A methionine sits in the middle of the site, on a short helix that rises from a glycine-rich loop, with a second loop and a pair of basic residues nearby. The target is the bacterial PTS system ascorbate-specific transporter subunits IICB, and the binder is a helical minibinder of 63 residues. Every structure and outcome here is a computed prediction, and none comes from an experiment.

Target sequence: MVNVLCVCAVGVGSSLMLKMNAEKVLQSKGFEVHAENTNVTGAGGMSCDILVTTPDVYGNIRNCTAKHVILMENMVSKRELDEKISAIVGEL

Starting binder: SDEDEEEELDELVRELPRRYSKPFIILIIKELQYRYERSKNPKIKKFLRRVIEKLRRVLAEND

Predicted starting complex, target first:
């Protein structure tokens, strides 16, 4: 079970698409996935295996414990997410 | 390739109304429009514009 936390500034729109992409990418690689989306405030105090967000949002997250952090340039790009997950898949 | 990415985007956009309500998809469009306006990368802006256009089309078709 790989726990993924997807964070955007608002926590409604693009983090949901990121969640859907993360589920598909990790499932396609053979993992059982639990993914959630939230905003900066909701990410505080949470823990996960992978935190996926953007650099500007990441700078504002407090007390989130993640084994791996993925910083996206384009949050809605499945291709970018696939590439960045692939770089850490051996550690999952 | 760019063609594979377009097909994956089409699939994602078609799946959203099956999983989520119309008002929720409208919120997604609003956030993507906000990100489009703030993006400094022309390739990302172009990609976001296409995503927004596809989402709006899907909303119109599911009325």
């Amino acid at each position: 079970m790989v726990n993924v936390l997807c964070v955007c500034a608002v926590g409604v729109g693009s983090s949901l698409m990121l969640k859907m992409n993360a589920e598909k990418v990790l499932q396609s690689k053979g993992f059982e996935v639990h993914a959630e989306n939230t905003n900066v405030t909701g990410a505080g105090g949470m823990s996960c295996d992978i935190l996926v967000t953007t650099p500007d949002v990441y700078g504002n997250i407090r007390n989130c414990t993640a084994k791996h952090v993925i910083l996206m340039e384009n949050m809605v790009s499945k291709r970018e997410l696939d590439e960045k997950i692939s770089a850490i898949v051996g550690e999952l | 390739s760019d063609e594979d990415e377009e097909e994956e985007l089409d699939e994602l956009v078609r799946e959203l109304p099956r999983r989520y309500s119309k008002p929720f998809i409208i919120l997604i469009i609003k956030e993507l429009q906000y990100r489009y306006e703030r993006s400094k990368n022309p390739k990302i802006k172009k990609f976001l514009r296409r995503v927004i256009e596809k989402l709006r089309r899907v909303l119109a078709e599911n009325d």

At the outset, the binder's first helix lies against target M17, M20, K24 and R79. Its second helix covers target V12 to L16, and its third meets the loop from E73 to S77. Mutations always refer to the binder, and each candidate is compared with the baseline, the best design so far.

E31K is predicted to weaken binding. Binder E31, in the second helix, hydrogen-bonds to the backbone of target G13 and S14, and with lysine there the binder has no reliable placement. Backbone NH groups at the start of a helix suit a carboxylate, so reversing the charge probably removes an anchor.

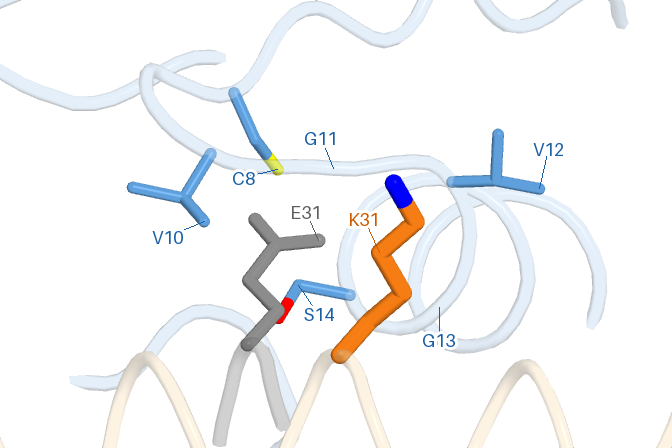
E31K beside target V10 to S14, with the old side chain gray, the new one orange and target residues blue. Throughout, dashed lines are the polar contacts of just the one model drawn; the discussion ignores those that don't recur across predictions.

E5D/L27W/E31M underperforms in silico, with no dependable pose. Binder E5 touched target R79, and binder L27 touched target V12. Methionine cannot replace the hydrogen bonds of E31, though the shorter acid or the bulky tryptophan could also be responsible.

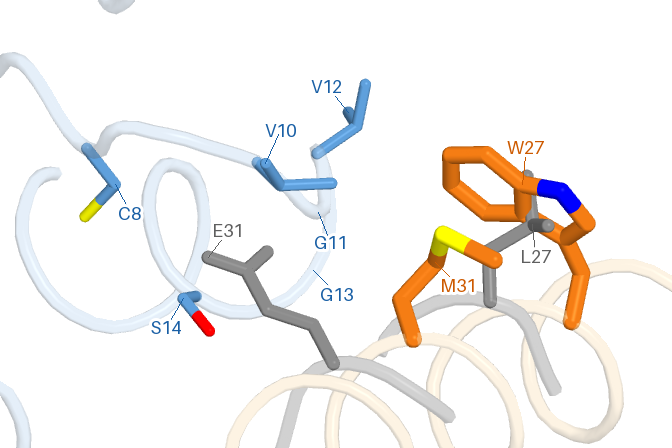
E31M and L27W near target V12, G13 and S14.

E8D/R35I is predicted to strengthen binding and becomes the baseline. In the first helix, binder E8 only grazed target K78, whereas D8 forms a salt bridge with it. In the second, a loosely placed arginine gives way to an isoleucine that rests on target V10, a nonpolar match. Binder E11 also pairs with target K24, and binder L32 reaches target M17. Either mutation could account for the gain.

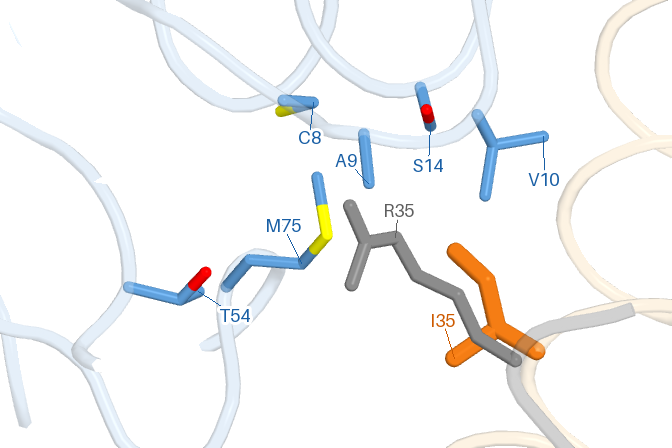
R35I with target A9, V10, T54 and M75.

D8Q/F47R is predicted to be severely damaging, and no convincing complex emerges. Glutamine removes the charge that paired with target K78. Arginine replaces a third-helix ring that lay across target N74, V76 and S77, and its positive charge may be unwelcome so near K78 and R79.

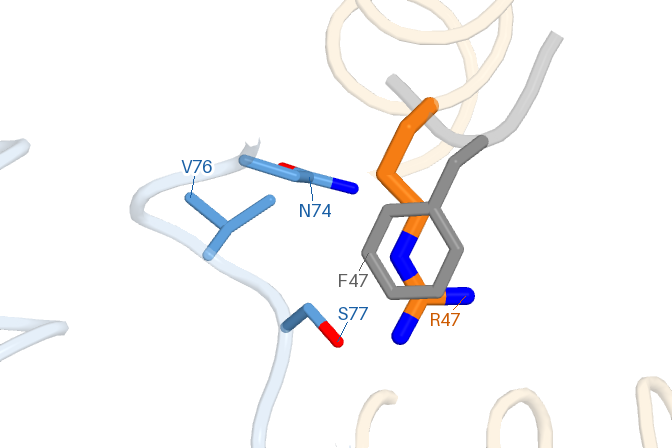
F47R beside target N74, V76 and S77.

E5S/L12M outperforms the baseline in silico and replaces it. Binder M12 covers target M17 and M20 as leucine did, perhaps fitting better through its flexibility. Serine gives up the salt bridge from binder E5 to target R79, and binder D8 lets go of target K78, while binder D4 gains hydrogen bonds to target S77 and the K78 backbone. Neither lost salt bridge appears essential.

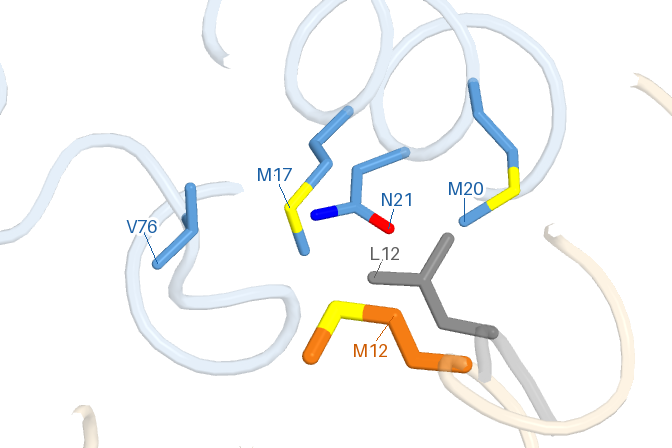
L12M among target M17, M20, N21 and V76.

E3K/D8N is predicted to destabilize the complex sharply, leaving its arrangement uncertain. Binder E3 only brushed target R79 and binder D8 had no lasting contact, so direct contacts explain little. Both mutations make the first helix less negative, which may reduce its attraction to target K78 and R79.

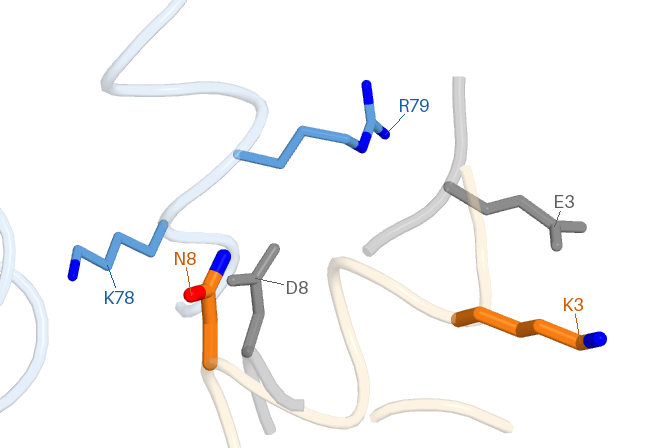
D8N and E3K near target K78 and R79.

Y20H is predicted to weaken binding. Binder Y20, in the loop after the first helix, leans on target L16 and hydrogen-bonds to its backbone. Histidine keeps the touch but loses the bond, plausibly because it is too short. Binder M12 and R19 also slip off target M20.

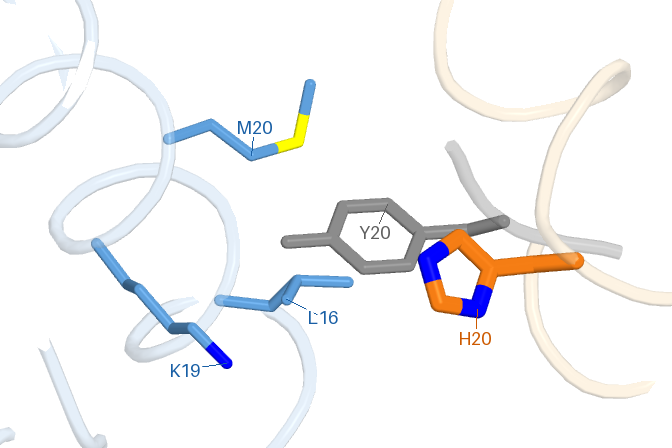
Y20H with target L16, K19 and M20.

I28T underperforms in silico. Binder I28, in the second helix, spans target G13 and M17, while threonine reaches only G13. The smaller, more polar side chain seems to leave the methionine less well covered, despite new contacts from binder F24 to target V12 and G13.

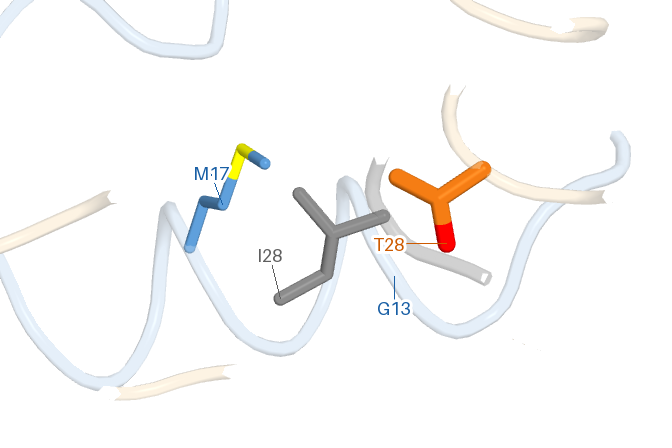
I28T beside target G13 and M17.

L16I/I44E/F47D is predicted to be advantageous, and all three mutations carry forward. Binder I16 retains the leucine's contacts with target M17 and M20. In the third helix, E44 still touches target N74 and adds a hydrogen bond to the M75 backbone, while D47 trades the ring's broad packing for a hydrogen bond to N74. This loop may prefer polar partners, although no mutation is tested alone.

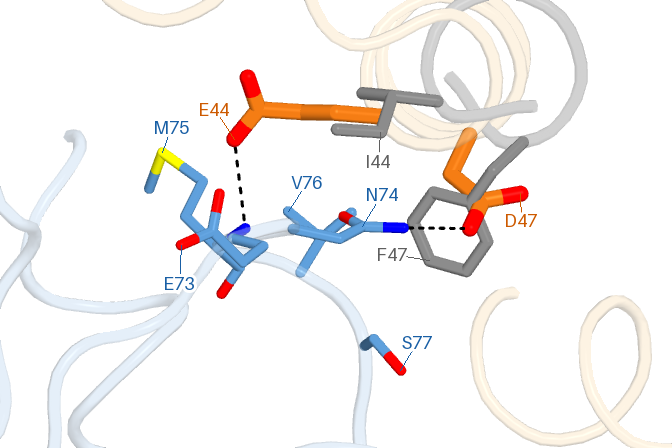
F47D and I44E along target E73 to S77.

E31K/L32I/E44D is predicted to weaken binding greatly, and the binder finds no trustworthy position. Lysine again removes the carboxylate facing target G13 and S14. Branching at binder position 32 may disturb packing on target S14 and M17, and the shorter D44 may fall short of the target M75 backbone.

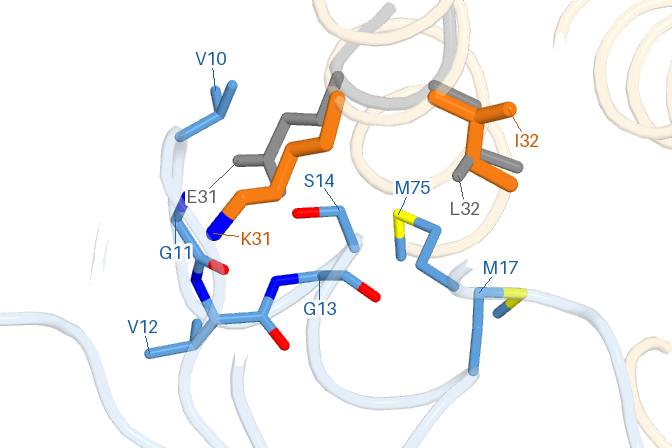
E31K and L32I, laid onto the baseline pose, near target V10 to S14 and M17.

With E31V/L32Y, the candidate underperforms by a wide margin in silico. Binder V31 touches target V10 and S14 but makes none of the glutamate's backbone hydrogen bonds, while binder Y32 keeps the leucine's partners, target S14 and M17. The missing bonds are the likelier cause, though the larger ring may contribute.

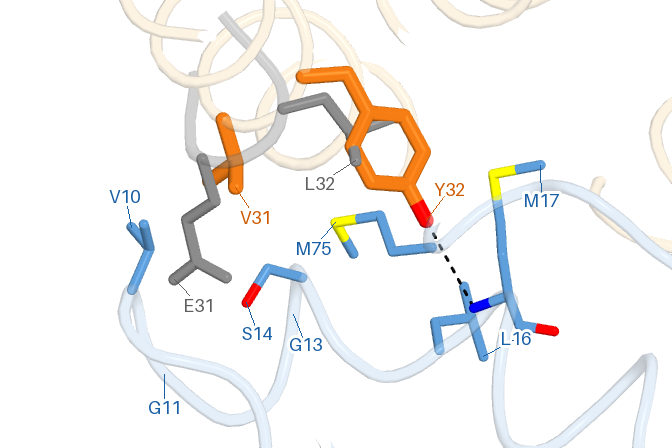
E31V and L32Y with target V10, G13, S14 and M17.

F24Y/L32R/E44D is predicted to be highly damaging and yields no credible pose. Binder F24 made only glancing contact with target G13 and L16. Arginine puts a charge where binder L32 met target S14 and M17, and aspartate shortens the reach toward the target M75 backbone. Their separate costs are unknown.

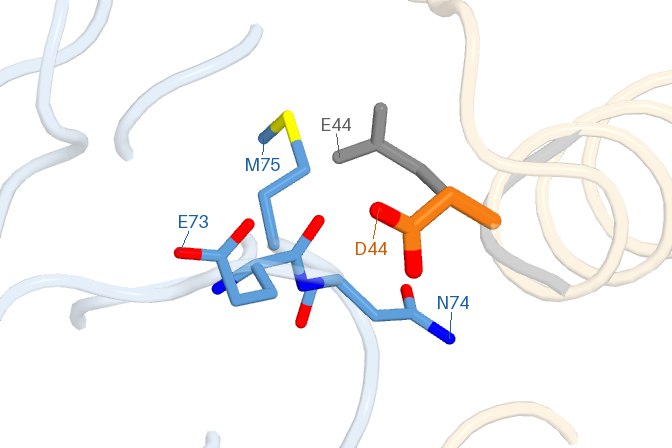
E44D, laid onto the baseline pose, beside target E73, N74 and M75.

V51L is predicted to stabilize the complex and joins the baseline. Valine in the third helix had no consistent target contact, but leucine, one carbon longer, reaches target M17. Binder I28 also regains contact with M17, and binder E11 pairs with target K78. Fuller burial of the methionine is a plausible explanation.

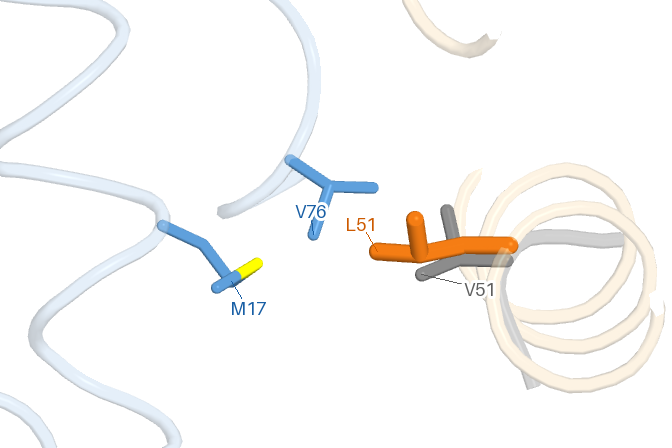
V51L with target M17 and V76.

S1E/F24Q/Y34F underperforms heavily in silico. Binder F34 rests on target V10 just as tyrosine did. Binder S1 skimmed target R79, and binder F24 skimmed target V12, G13 and L16, while their replacements make no persistent contact. Such small differences do not explain the drop, though losing the ring at position 24 might loosen the binder's own fold.

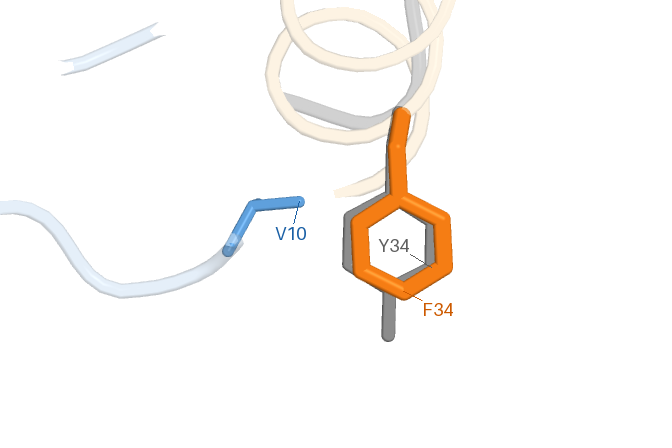
Y34F beside target V10.

E15T/R19K/L51N is predicted to destabilize the complex substantially. Binder T15 still touches target M20, and K19 loses only the arginine's faint contact with target E23. Polar N51, however, hardly reaches target M17, and binder I28 loses M17 too. This fits a need for nonpolar cover there, without clearing the other two mutations.

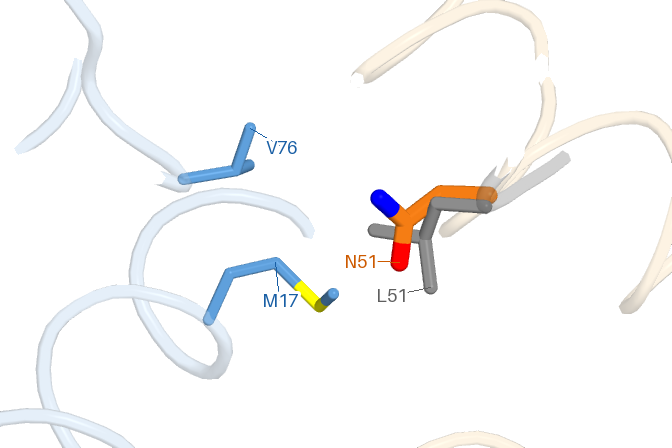
L51N near target M17 and V76.

D4E/V13A/V58A is predicted to strengthen binding and is kept. Binder D4 already touched target R79, and the longer glutamate adds a salt bridge. Binder E15 pairs with target K24, while binder E11 releases target K78. Positions 13 and 58 have no stable target contact before or after, so any effect of the alanines is probably indirect.

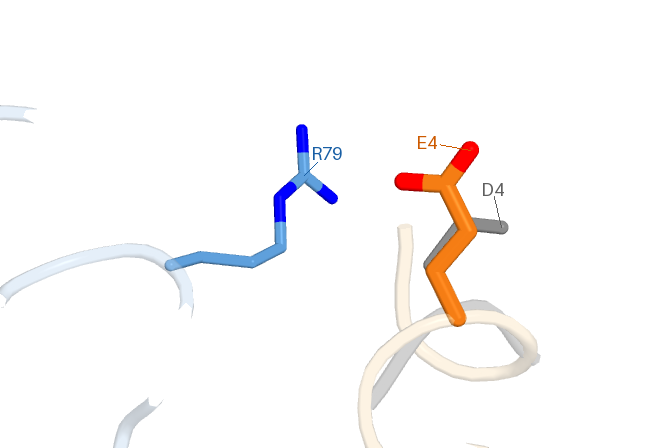
D4E beside target R79.

This candidate is the best overall. It far outperforms the starting binder in silico, with a confidently predicted interface, and carries D4E/E5S/E8D/L12M/V13A/L16I/R35I/I44E/F47D/V51L/V58A.

Final binder: SDEESEEDLDEMAREIPRRYSKPFIILIIKELQYIYERSKNPKEKKDLRRLIEKLRRALAEND

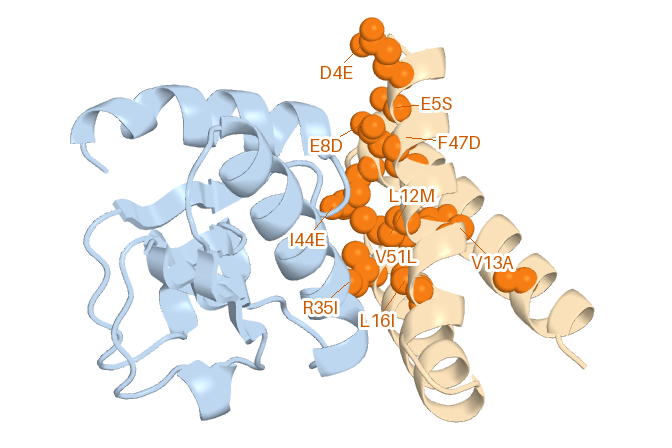
The final complex, with the target pale blue, the binder pale orange and side chains that differ from the start shown as orange spheres.

The predictions favor a glutamate at binder position 31, hydrogen-bonded to the backbone of target G13 and S14; every candidate that replaces it fares worse. They also favor nonpolar side chains around target M17, supplied by binder M12, I16, I28, L32 and L51, with single mutations supporting positions 28 and 51. Tyrosine is preferred to histidine at binder position 20, beside target L16.

With less certainty, since these mutations come in groups, they favor binder I35 against target V10, binder E44 and D47 bonding to target M75 and N74, and an acidic first helix facing target K24, K78 and R79. The changes to avoid are losing the carboxylate at position 31, placing small or polar side chains against target M17, and adding positive charge near the target's basic residues.